# Reshaping a nanobody against a plant ACT-like domain

Our target is a bHLH transcription factor ACT-like domain-containing protein from Myrtoideae plants, possibly just one domain of it: MANNTHRIRKKLANNTHRIRKRFALRRRKLQILQILANSKSVRKSSLVSDYLTNICKLKLKLEAIRREYSNLIAVKKRCLLLLENMREPKVKVQKIGDKFEVKVECERREDGLVSILEVLEEMGLDVLQATVSCDHFFSMEALVVAQDQALEASDVAQAILKAIEKQVGEDLVT

Our binder starts as this nanobody: DVQLQASGGGSVQAGGSLRLSCVASQNVFTGGYAGWYRQVPGSQRERVALIVREYELYAGSVEGRFTISRDNAKNSIYLQMNNLKPEDSAVYYCRAGKGGSYWGQGTQVTVSS

The site is largely helical, spanning target Glu118 to Met123 and Asp155 to Lys166, plus a loop around Asp148. The nanobody's CDR2 lies against the helices, while CDR1 and CDR3 reach the loop. Numbering is sequential along each chain and follows no antibody scheme.

Every structure and binding outcome here is a prediction, with no measurement behind it. Each mutant is made from, and compared with, the best design so far, which we call the template.

## R53K

We begin in CDR2, where Arg53 touches target Glu118, Val119 and Glu122 and forms a salt bridge with Glu118. With lysine here, predicted affinity increases, and this mutant becomes the template.

Lys53 keeps the bridge and touches both glutamates. It gives up Val119 and a backbone hydrogen bond to Glu122, while binder Gly32 gains such a bond. Positive charge suits this acidic patch, but the contacts don't clearly explain lysine's advantage.

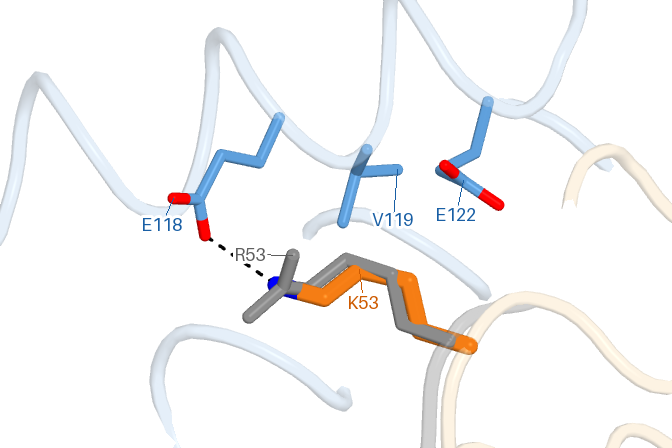
R53K, with the old side chain in gray, the new one in orange, and target Glu118, Val119 and Glu122 in blue. Throughout, dashed lines are the polar contacts of just the one model drawn; a bond that most other predictions lack is treated as absent in the text.

## L57A

Leu57, also in CDR2, rests against target Gln158, Ala159 and Lys162. When we trim it to alanine, computed binding goes down sharply. The nanobody can no longer be placed reliably, perhaps because a methyl group covers too little of the helix.

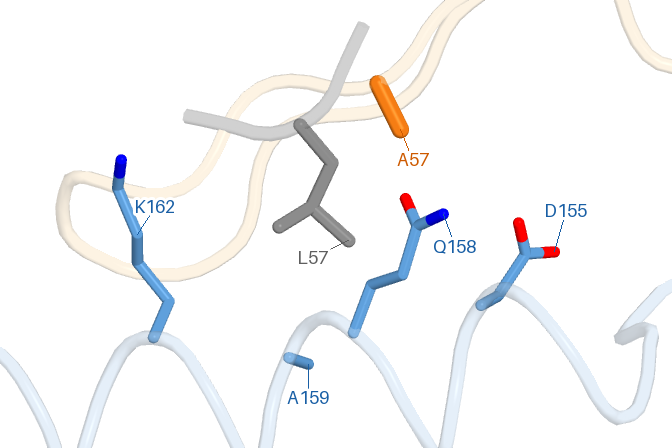
L57A beside target Asp155, Gln158, Ala159 and Lys162.

## G31R and L57E

Now the same leucine becomes glutamate, and CDR1's Gly31, which grazes target Glu122, becomes arginine. Predicted affinity decreases greatly, and no dependable binding geometry emerges. Burying a charge in leucine's place may be costly, but we cannot separate the two substitutions.

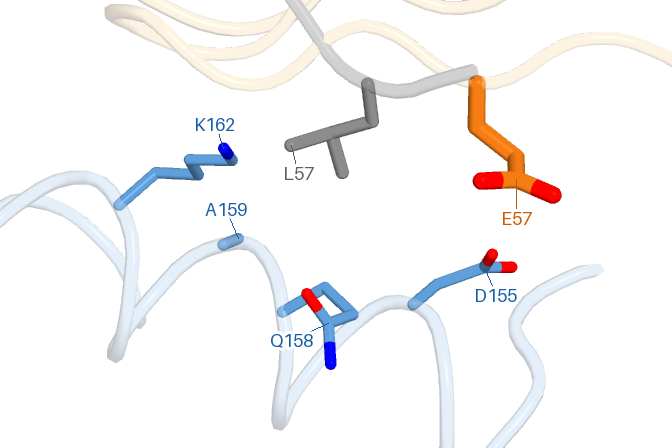
L57E with target Asp155, Gln158, Ala159 and Lys162.

## L57Y

Suppose tyrosine takes Leu57's place against the helix. Computed binding goes down steeply, leaving the complex uncertain. The ring may be too bulky or rigid for a spot that accommodates leucine.

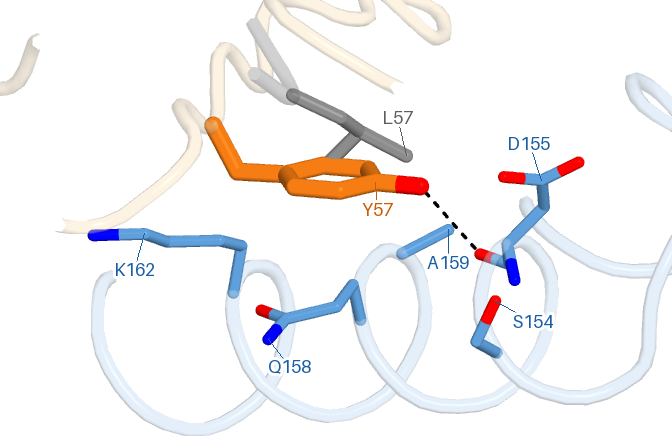
L57Y near target Ser154, Asp155, Gln158, Ala159 and Lys162.

## L57T

Threonine offers that helix a shorter, more polar branch than Leu57. The result is a large decrease in predicted affinity. Thr57 still reaches target Gln158 and Lys162 but misses Ala159, suggesting that leucine's nonpolar reach matters.

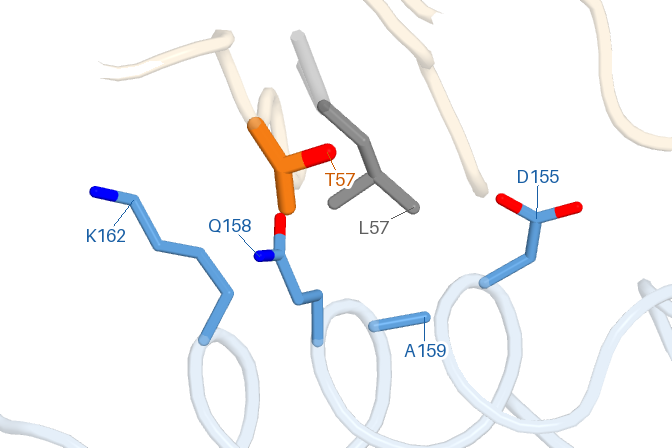
L57T facing target Asp155, Gln158, Ala159 and Lys162.

## L50D and K53R

In CDR2, Leu50, which leans on target Asp155, becomes aspartate, while Lys53, against target Glu118 and Glu122, reverts to arginine. Computed binding goes far down, with no trustworthy arrangement of the partners.

The reversion undoes an earlier gain, but Arg53 was compatible with the starting interface. Suspicion therefore falls on repulsion between Asp50 and target Asp155.

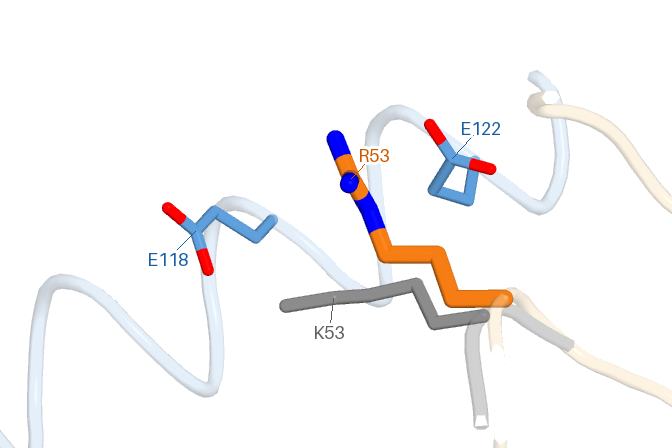
K53R, laid onto the template's pose, with target Glu118 and Glu122.

## S101R

Turning to CDR3, we put arginine in place of Ser101, which hydrogen-bonds to target Asp148. Predicted affinity decreases.

You might expect a salt bridge, yet Arg101 finds no lasting partner, and binder Tyr33 loses its own hydrogen bond to Asp148. New contacts from binder Arg47 to target Asp155 and binder Lys98 to target Glu121 apparently don't compensate.

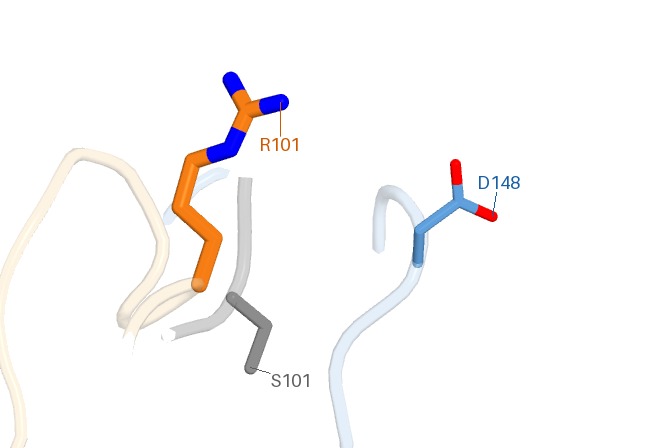
S101R and target Asp148.

## G32R and Y55W

Gly32, whose backbone bonds to target Glu122, becomes arginine. CDR2's Tyr55, nestled among target Val119, Lys162, Ala163 and Lys166, becomes tryptophan. Computed binding goes down.

Arg32 only brushes Glu122, and Trp55 loses Lys166, although binder Val52, Lys53 and Arg70 gain interactions with Glu122. Either substitution could be responsible.

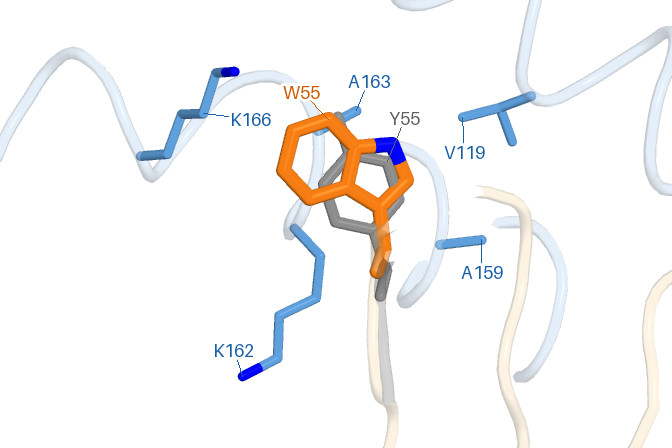
Y55W among target Val119, Ala159, Lys162, Ala163 and Lys166.

## L50H

Here histidine replaces Leu50 against target Asp155. Predicted affinity decreases sharply. His50 makes no stable contact, and framework Arg47 loses its hydrogen bond to target Gln158. As with aspartate, a polar replacement may disturb packing that supports this part of the interface.

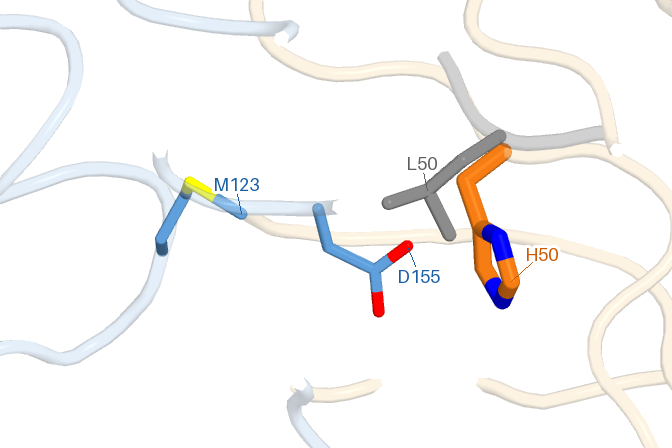
L50H beside target Met123 and Asp155.

## Y55T

We exchange Tyr55, which spans from target Val119 to Lys162, Ala163 and Lys166, for threonine. Down goes computed binding, by a wide margin. Thr55 retains only Lys162, and binder Lys53 loses its packing against target Glu118. The ring probably supplies the reach to join both helical stretches.

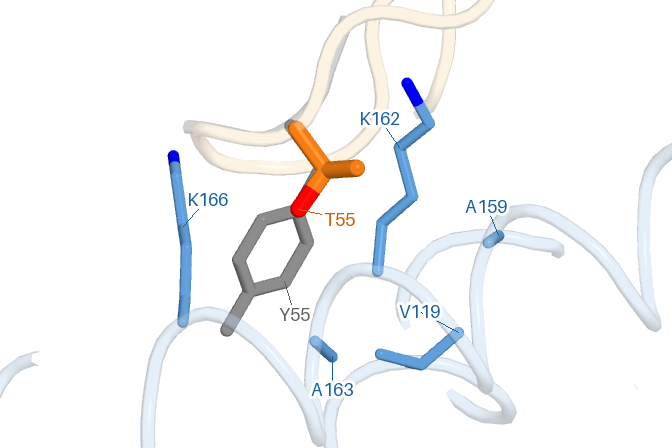
Y55T with target Val119, Ala159, Lys162, Ala163 and Lys166.

## K53Y

Next, Lys53, which pairs with target Glu118 and touches Glu122, becomes tyrosine. Predicted affinity decreases greatly, and the nanobody's position is unresolved. Unlike lysine and arginine, tyrosine cannot form the salt bridge, a likely reason.

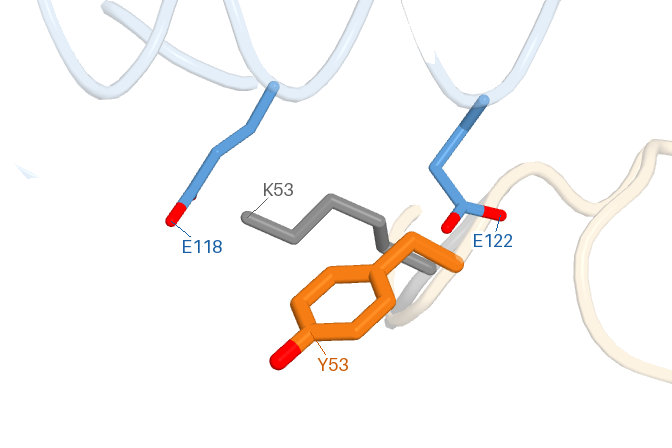
K53Y near target Glu118 and Glu122.

## G32R and L57Q

This mutant puts arginine at Gly32, a backbone partner of target Glu122, and glutamine at Leu57, against target Gln158, Ala159 and Lys162. Computed binding goes down a long way.

The nanobody shifts, with Arg32 forming a salt bridge to target Asp148 and binder Tyr33 leaving target Met123 for more contact with the loop. Gln57 hydrogen-bonds to the backbone of target Asp155 but loses Ala159 and Lys162. The new polar bonds seem a poor trade for that packing, though neither substitution is isolated.

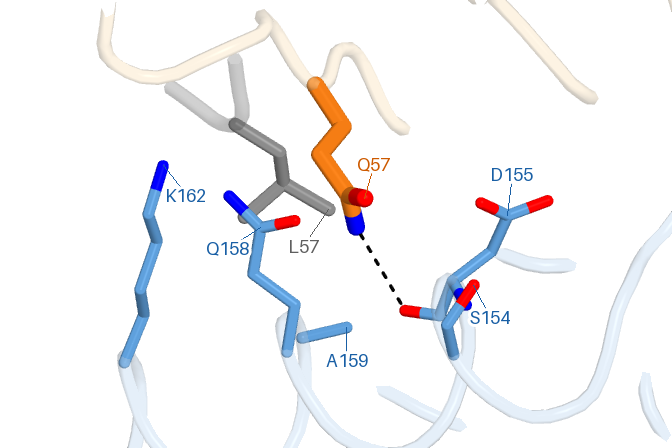
L57Q alongside target Ser154, Asp155, Gln158, Ala159 and Lys162.

## G32N and S101E

Our template still carries only R53K. Gly32 and Ser101, hydrogen-bonded to target Glu122 and Asp148 respectively, now become asparagine and glutamate. Predicted affinity increases, and both substitutions join the template.

Both of those bonds disappear, and Glu101 sits near the like charge of Asp148. However, binder Val52 now touches Glu122, and Lys53 regains target Val119 and its backbone bond to Glu122. Closer seating of CDR2 may outweigh the costs, but we cannot credit either substitution alone.

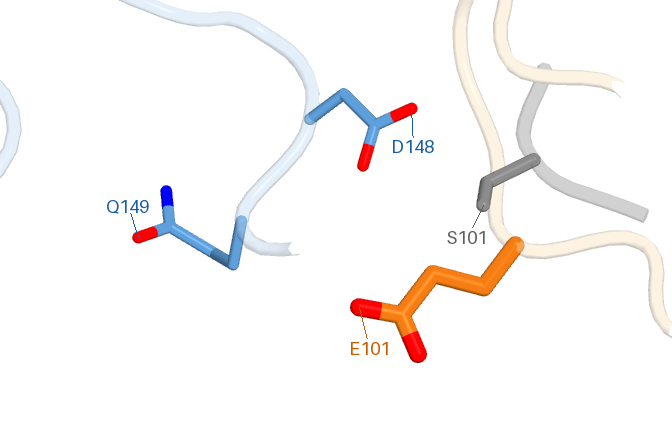
S101E with target Asp148 and Gln149.

## G97F

Gly97 in CDR3 hardly reaches target Asp148. With phenylalanine there, computed binding goes up, and we carry the substitution forward.

The ring lies against target Gln147 and Asp148, plausibly filling space that glycine leaves empty. Binder Tyr33 and Glu54 add packing against target Glu122 and Lys166 respectively, while binder Arg95 loses contact with target Ala150.

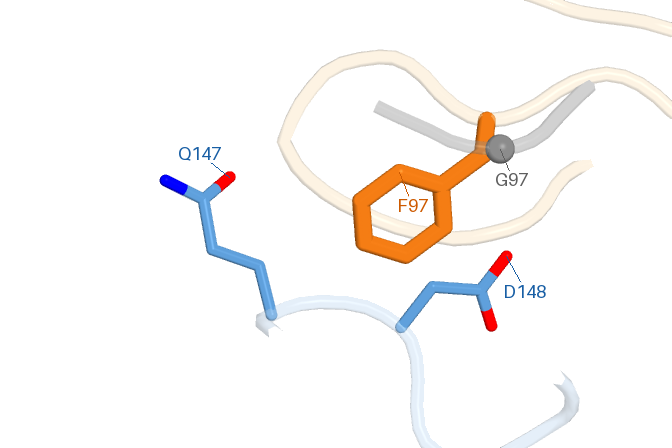
G97F beside target Gln147 and Asp148.

## F97L

What happens if leucine replaces Phe97 against target Gln147 and Asp148? Predicted affinity decreases steeply. Leu97 touches only Asp148, binder Arg47 loses its hydrogen bond to target Gln158, and binder Val52 leaves target Val119. Hydrophobicity alone seems insufficient, and the broad ring may steady the wider interface.

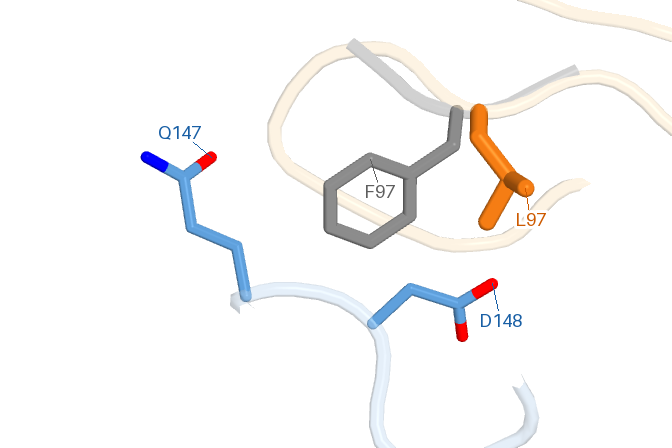
F97L with target Gln147 and Asp148.

## The design with G32N, R53K, G97F and S101E

Our best design has a confidently modelled interface and far higher predicted affinity than the start: DVQLQASGGGSVQAGGSLRLSCVASQNVFTGNYAGWYRQVPGSQRERVALIVKEYELYAGSVEGRFTISRDNAKNSIYLQMNNLKPEDSAVYYCRAFKGGEYWGQGTQVTVSS

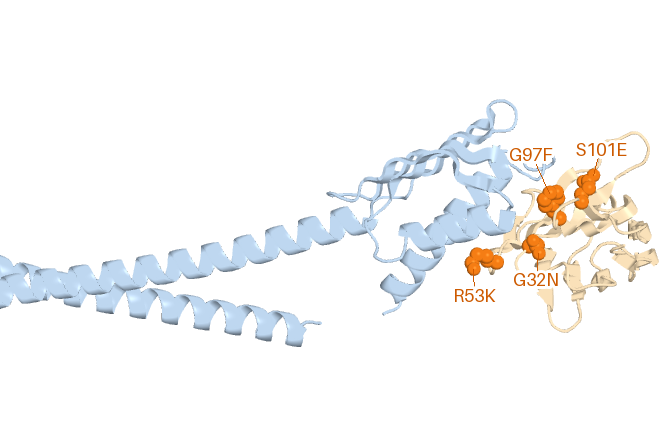
The final complex, with the target in pale blue, the binder in pale orange, and side chains that differ from the start as orange spheres.

So what does this target want? The predictions favor a CDR2 fitted closely to the helices. That means leucine at 50 against target Asp155, leucine at 57 reaching target Ala159, tyrosine at 55 spanning both helical stretches, and a positive charge at 53, preferably lysine, for target Glu118. At the target loop, they favor phenylalanine at binder position 97. Asn32 and Glu101 are supported only as a pair.

Around these, binder Tyr33 links target Glu122 and Asp148, while binder Arg47, Glu54, Arg70 and Arg95 form salt bridges with target Asp155, Lys166, Glu122 and Asp148 respectively. No mutant tests those binder positions.

The predictions argue against polar residues at 50, smaller, polar or aromatic replacements at 57, losing the rings at 55 or 97, and trading the charge at 53 for tyrosine. They also caution against adding arginine simply because a target acid is nearby, since here fit appears to matter at least as much as charge.